# Mutating a minibinder against ferredoxin

Our target is ferredoxin from Methanocaldococcus: MSEDLPIIGKDALGRVIKDWSKKPWWGIDRKKIEWYPKINYDKCIGCGLCFITCANRVVFDWDKEKKKPVVARPYNCVVACTTCKKLCPVDALEFPDKEYMQKIIKENKLLAKAKEILKNHNLI

We start from this minibinder: MDEEEMLMKFQDEFDPFFTIHHVQRMIENAKRLRDMVDEGVRPLIDKVIKILEALLKLMEKELRKRS

Predicted starting complex, target first:
């Protein structure tokens, strides 16, 4: 189902890491969309909730020396996902605002593309 | 049909979380993470595990309402 994405390793929890940056988002090169978490290390307490919740895409990894998460694979992040931010107890994770995603959708005419897909499947 | 509603239905890849399976994986990973965090943070991880276990029970109860 993840198409034959290349396996690029295992994380500190032994979870298999695939290179999800190779999967386009709505036909758009994933690396052209700057949607991923950034960690404010002044706030981060090293609890690792972001690291454990991102289990499928494995955006984070663990710095064993500092005992804190790192954003190791930003382009593995699911576009528009903010689950790690929702769970962070100290609000240390930052994402682009909603206007950024609206801009991406508009500039790439994704609404028109969605209408065509639905029309081709007789849903509209 | 509302165009914005159709676009929202295609957003599964954007926010796939809060399934029972995801919460189960979080609990298992939190137990492993407990040994990797600083000792002072471990009580927080223990509290998170308890909260996730309680959340899992609530989600399982909500699923049973369908039957």
């Amino acid at each position: 189902m993840s198409e034959d994405l290349p396996i690029i390793g295992k994380d500190a929890l032994g979870r298999v890491i695939k290179d999800w940056s190779k999967k386009p988002w709505w036909g758009i090169d994933r690396k052209k969309i700057e949607w991923y978490p950034k960690i404010n290390y002044d706030k981060c307490i090293g609890c690792g909730l972001c690291f454990i919740t991102c289990a499928n895409r494995v955006v984070f990894d663990w710095d064993k020396e500092k005992k804190k998460p790192v954003v190791a694979r930003p382009y593995n992040c699911v576009v528009a996902c903010t689950t790690c931010k929702k769970l962070c107890p100290v609000d240390a994770l930052e994402f682009p605002d909603k206007e950024y995603m609206q801009k991406i959708i508009k500039e790439n005419k994704l609404l028109a593309k969605a209408k065509e897909i639905l029309k081709n499947h007789n849903l509209i | 049909m509302d165009e914005e509603e159709m676009l929202m239905k295609f957003q599964d890849e954007f926010d796939p979380f809060f399934t029972i399976h995801h919460v189960q994986r979080m609990i298992e990973n939190a137990k492993r993470l407990r040994d990797m965090v600083d000792e002072g943070v471990r009580p927080l991880i223990d509290k998170v595990i308890k909260i996730l276990e309680a959340l899992l029970k609530l989600m399982e109860k909500e699923l049973r309402k369908r039957s």

Every structure and every effect on binding here comes from computation, not experiment.

## L7I, F10Y, F17R and V41P

If we introduce L7I, F10Y, F17R and V41P, what we will see is looser predicted binding, with no reliable placement on the target. Only V41 starts with a steady contact, to target C47. Proline might disturb helix 3 there, but we cannot single it out. The starting sequence remains our working design.

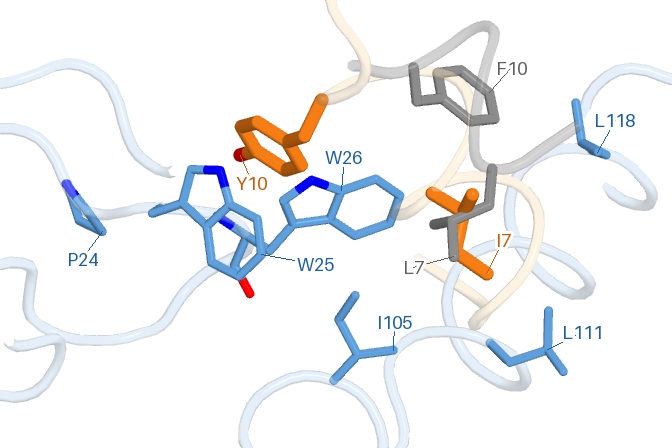
F10Y and L7I, overlaid on the earlier pose near target W25 and W26, with old side chains gray, new ones orange and target residues blue. These views use one predicted model apiece and draw its polar contacts as dashes; the text counts only contacts that most of the models share.

## R32L

R32L, compared with the working design, is predicted to enhance affinity. In helix 2, arginine touches target L13 and hydrogen-bonds to its backbone. Leucine keeps only the nonpolar contact, plausibly a better match for another leucine. The binder also shifts, bringing its L7 against target L110. We keep R32L.

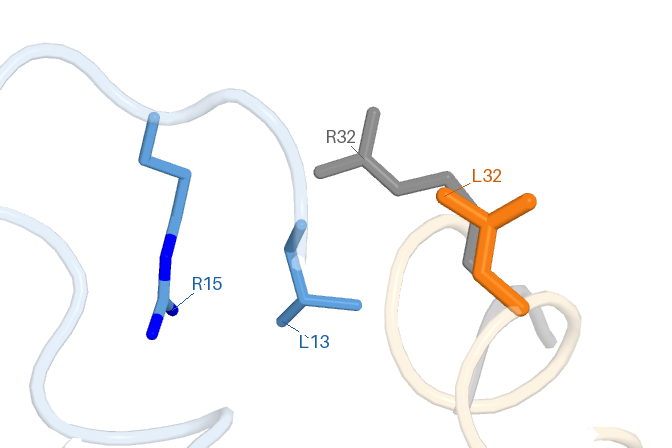
R32L beside target L13 and R15.

## M36H

Should the binder carry M36H, its predicted affinity will fall sharply. Methionine, in the loop after helix 2, rests against target W62. With the more polar histidine, no dependable complex emerges to tell us why. Methionine stays.

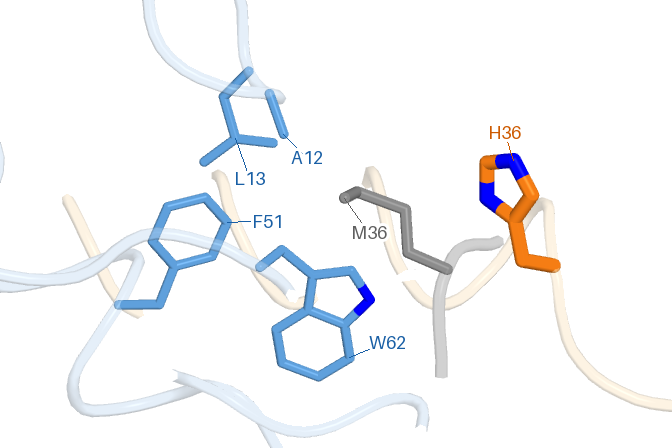
M36H overlaid on the earlier pose, near target L13, F51 and W62.

## M1P, E13N, H22D and D38E

The sequence containing M1P, E13N, H22D and D38E binds more tightly in the model. Previously unengaged positions join in: P1 meets target V90, and N13, in helix 1, hydrogen-bonds to the backbone of target K86. Position 22 loses its hydrogen bond to target T53, while the longer E38 reaches further onto target K67.

The pose shifts too, releasing L7 and bringing binder M6, K9 and F10 to target P89, C88 and L49. This new footing for helix 1 may explain the gain. All four mutations go forward.

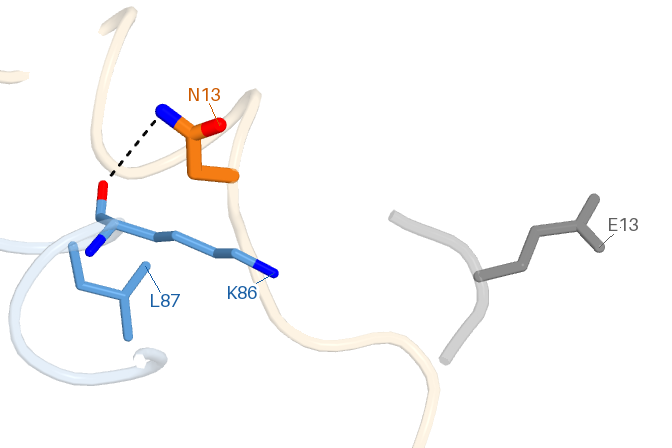
E13N near target K86 and L87, with the old binder overlaid on the new pose.

## L32F and V37L

For the binder in complex with the target, L32F with V37L is predicted to be a strongly affinity-reducing change. L32 lies against target L13, and loop residue V37 against target C47 and W62. Larger side chains may crowd these spots, but the variant's placement is too uncertain to say. We take neither.

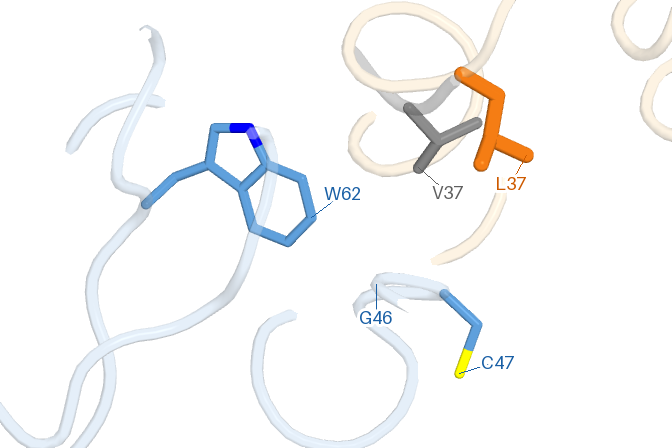
V37L overlaid on the earlier pose, near target G46, C47 and W62.

## H21E and L58R

If we introduce H21E and L58R, we see tighter predicted binding. These positions, in helices 2 and 3, have no steady target contact before or after, and binder N13 even loses its hydrogen bond. The contacts don't explain the gain, but both mutations join the working design.

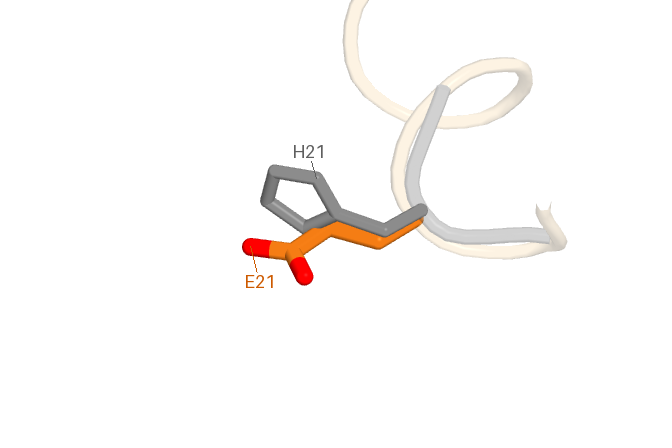
H21E, with no target residue close enough to draw.

## L33A

L33A, compared with the working design, is predicted to reduce affinity greatly. From helix 2, leucine spans target G48, I52 and W62; alanine reaches only I52. Binder A30 picks up target I52, but binder L32 and I45 lose their contacts. This hydrophobic patch seems to need a sizeable side chain, so leucine stays.

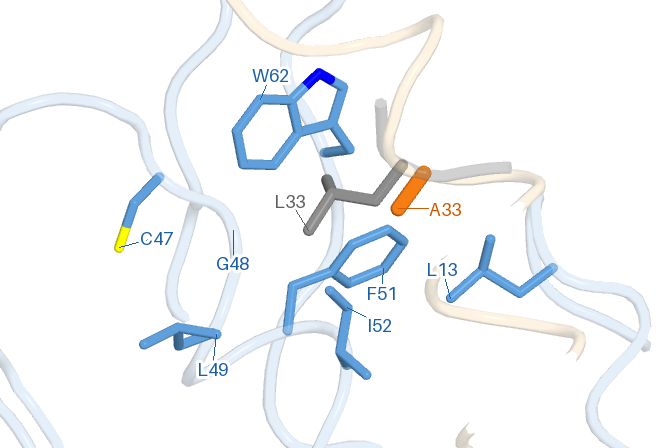
L33A among target G48, F51, I52 and W62.

## M36H

Should the binder carry M36H now, its predicted affinity will rise. Methionine touches target L13 and W62; histidine touches L13 and K64, while its backbone hydrogen-bonds to W62. The pose shifts, adding a hydrogen bond from binder R25 to target N56, though binder V37 and I45 leave target C47.

The same mutation fared much worse earlier, so its value apparently depends on the surrounding sequence and pose. This time we keep it.

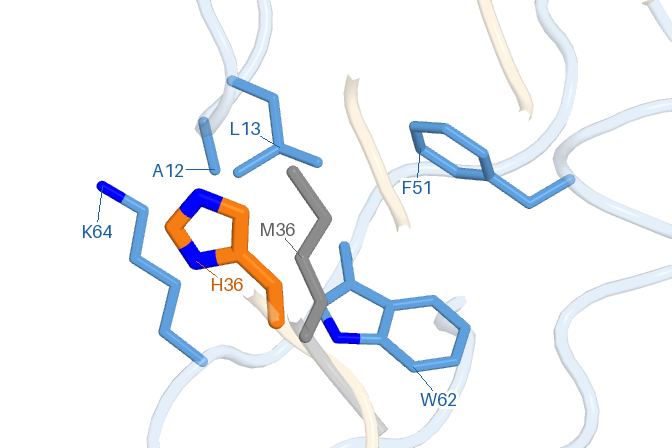
M36H near target L13, W62 and K64.

## N29W

The sequence containing N29W is predicted to bind more loosely. In helix 2, asparagine touches target R15 and I52 and hydrogen-bonds to the I52 backbone. Tryptophan covers more, adding target L13 and A55, but that bond disappears, as does binder R25's bond to target N56. The extra bulk apparently cannot repay these losses, so N29 stays.

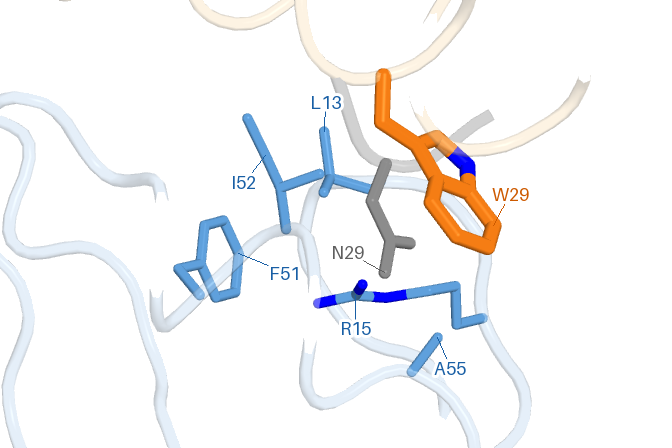
N29W beside target L13, R15, I52 and A55.

## F10Y and D22M

In the modelled complex, F10Y with D22M lowers affinity sharply and leaves no trustworthy pose. F10, in helix 1, sits against target L49, T53 and L87, a largely nonpolar site where a hydroxyl may be unwelcome. D22 by now hydrogen-bonds to target N56, which methionine's side chain could hardly reproduce. Either could matter, and we drop both.

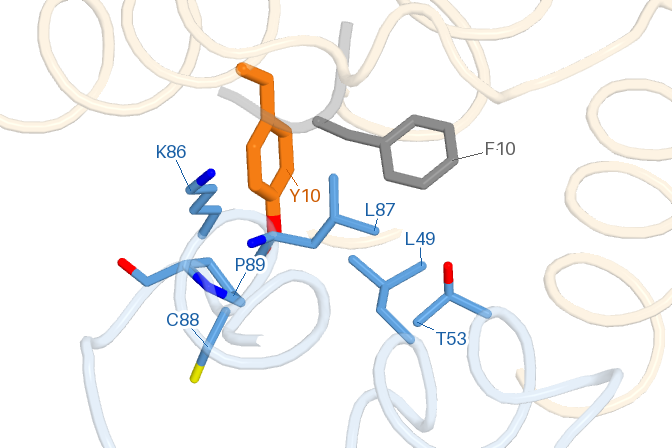
F10Y near target L49, T53 and L87.

## K9N, N13D, D15L and M26F

If we introduce K9N, N13D, D15L and M26F, predicted binding becomes much looser. K9 gives up target P89 and C88, including a backbone hydrogen bond. Position 13 leaves target K86, and position 15 loses its faint touch on target T83.

In helix 2, F26 adds target L49 to methionine's I52 and T53, but the pose shifts and binder F10 loses L49 and T53. Helix 1's weakened hold is a plausible cause. None goes forward.

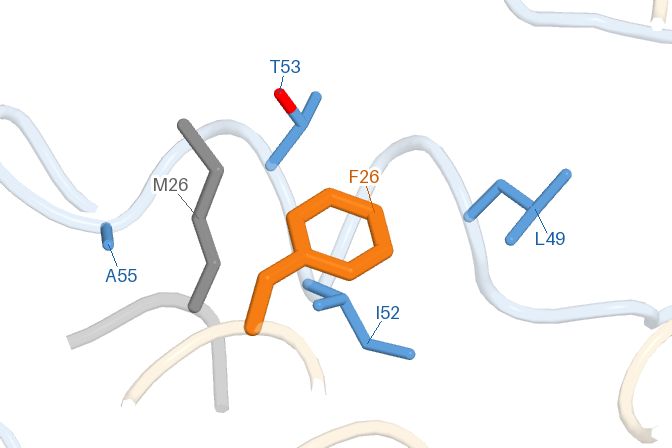
M26F near target L49, I52, T53 and A55.

## R25P and E38L

R25P with E38L, compared with the working design, is predicted to roughly preserve affinity. In helix 2, proline gives up arginine's contact with target A55 and hydrogen bond to N56, while L38 still meets target K67. Binder N29 loses its hydrogen bond too, but new contacts, such as binder F14 with target L87, may compensate. We leave the working design alone.

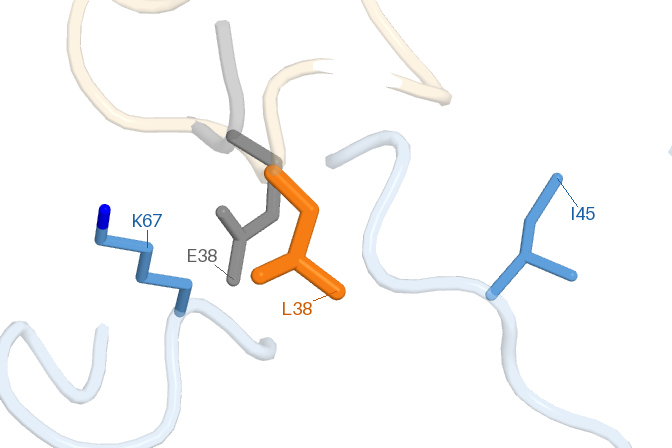
E38L near target I45 and K67.

## K65H

Should the binder carry K65H, its predicted affinity will hold about steady. Neither residue makes a lasting target contact from this end of helix 3, which fits the result. We retain lysine.

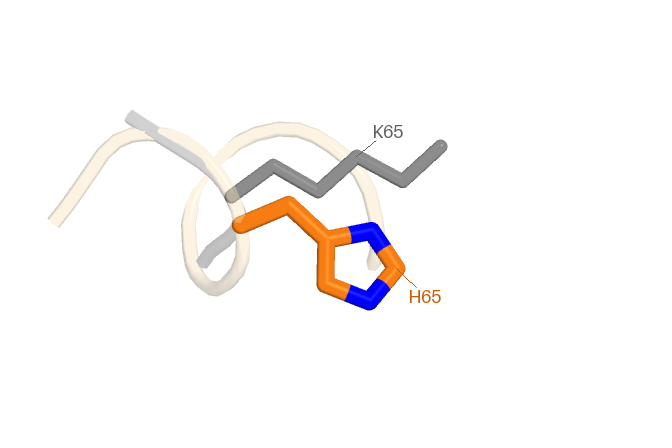
K65H, with no target residue within drawing range.

## E38S

The sequence containing E38S binds about as tightly in the model. From its loop, glutamate lies along target K67, which the shorter serine only grazes. Together with the leucine variant, this suggests that pairing opposite charges matters little here. E38 stays.

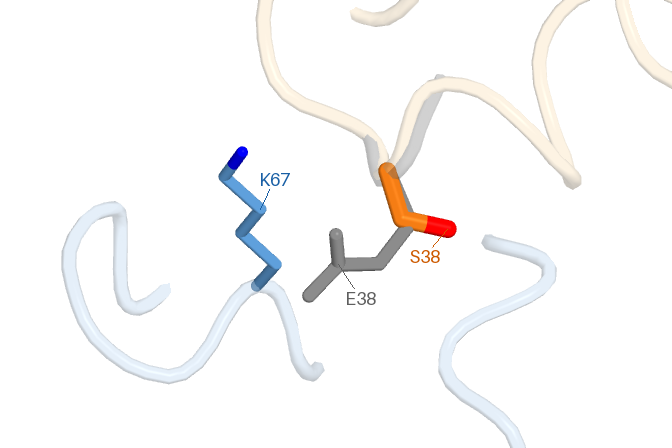
E38S beside target K67.

## D15Q

For the bound complex, D15Q is predicted to reduce affinity greatly, leaving the binder's position uncertain. This loop aspartate only brushes target T83, so the contacts don't explain the drop. It might help shape the binder's own loop. We retain it.

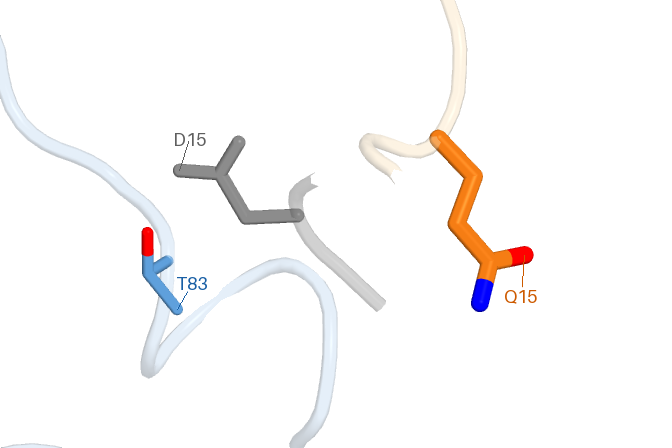
D15Q overlaid on the earlier pose, near target T83.

## Q24R and V41Y

If we introduce Q24R and V41Y, what we will see is tighter predicted binding. Position 24, in helix 2, has no steady contact either way. In helix 3, valine touches only target C47, whereas tyrosine covers target I45, G46 and C47 and hydrogen-bonds to the I45 backbone. Binder V48 loses target L49. Tyrosine's reach is the likelier explanation, though it is not tested alone. We keep both.

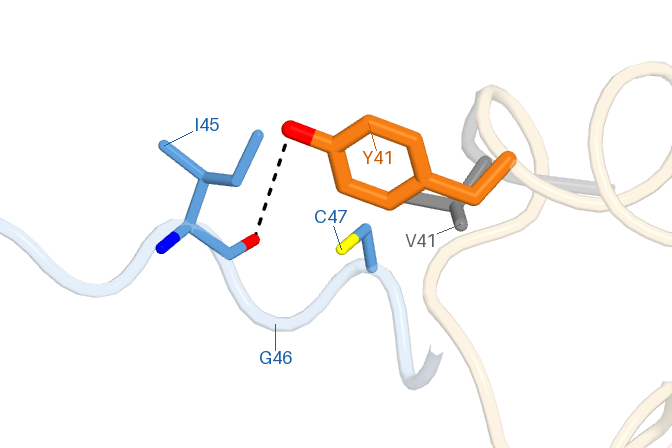
V41Y against target I45, G46 and C47.

## What this target wants

That brings us to the best design, predicted to bind far better than the start, with a confidently modelled interface: PDEEEMLMKFQDNFDPFFTIEDVRRMIENAKLLRDHVEEGYRPLIDKVIKILEALLKRMEKELRKRS

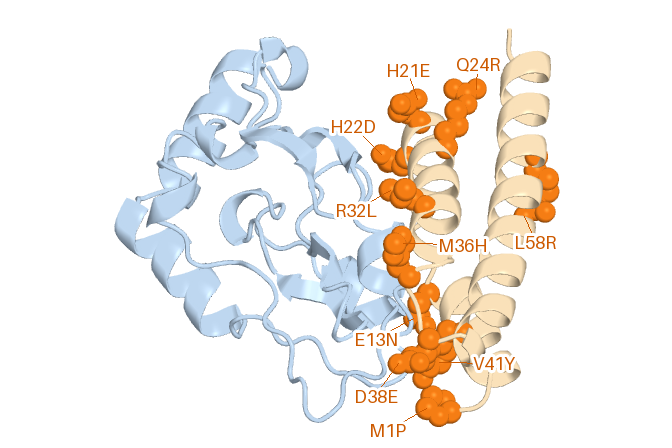
The final complex, with the target pale blue, the binder pale orange and side chains that differ from the start as orange spheres.

The predictions favor a hydrophobic core: binder L33 against target G48, F51, I52 and W62, leucine at 32 against target L13, and, less directly tested, F10 and M26 around target T53.

Around that core, they favor polar groups that reach the target's backbone: binder K9 to C88, N29 to I52 and Y41 to I45, with the evidence clearest for N29. Histidine at 36 is favored only in the later sequence, while positions 38 and 65 appear tolerant.

They disfavor shrinking L33 to alanine, enlarging N29 to tryptophan, enlarging positions 32 and 37 together, and replacing D15, even though it scarcely meets the target.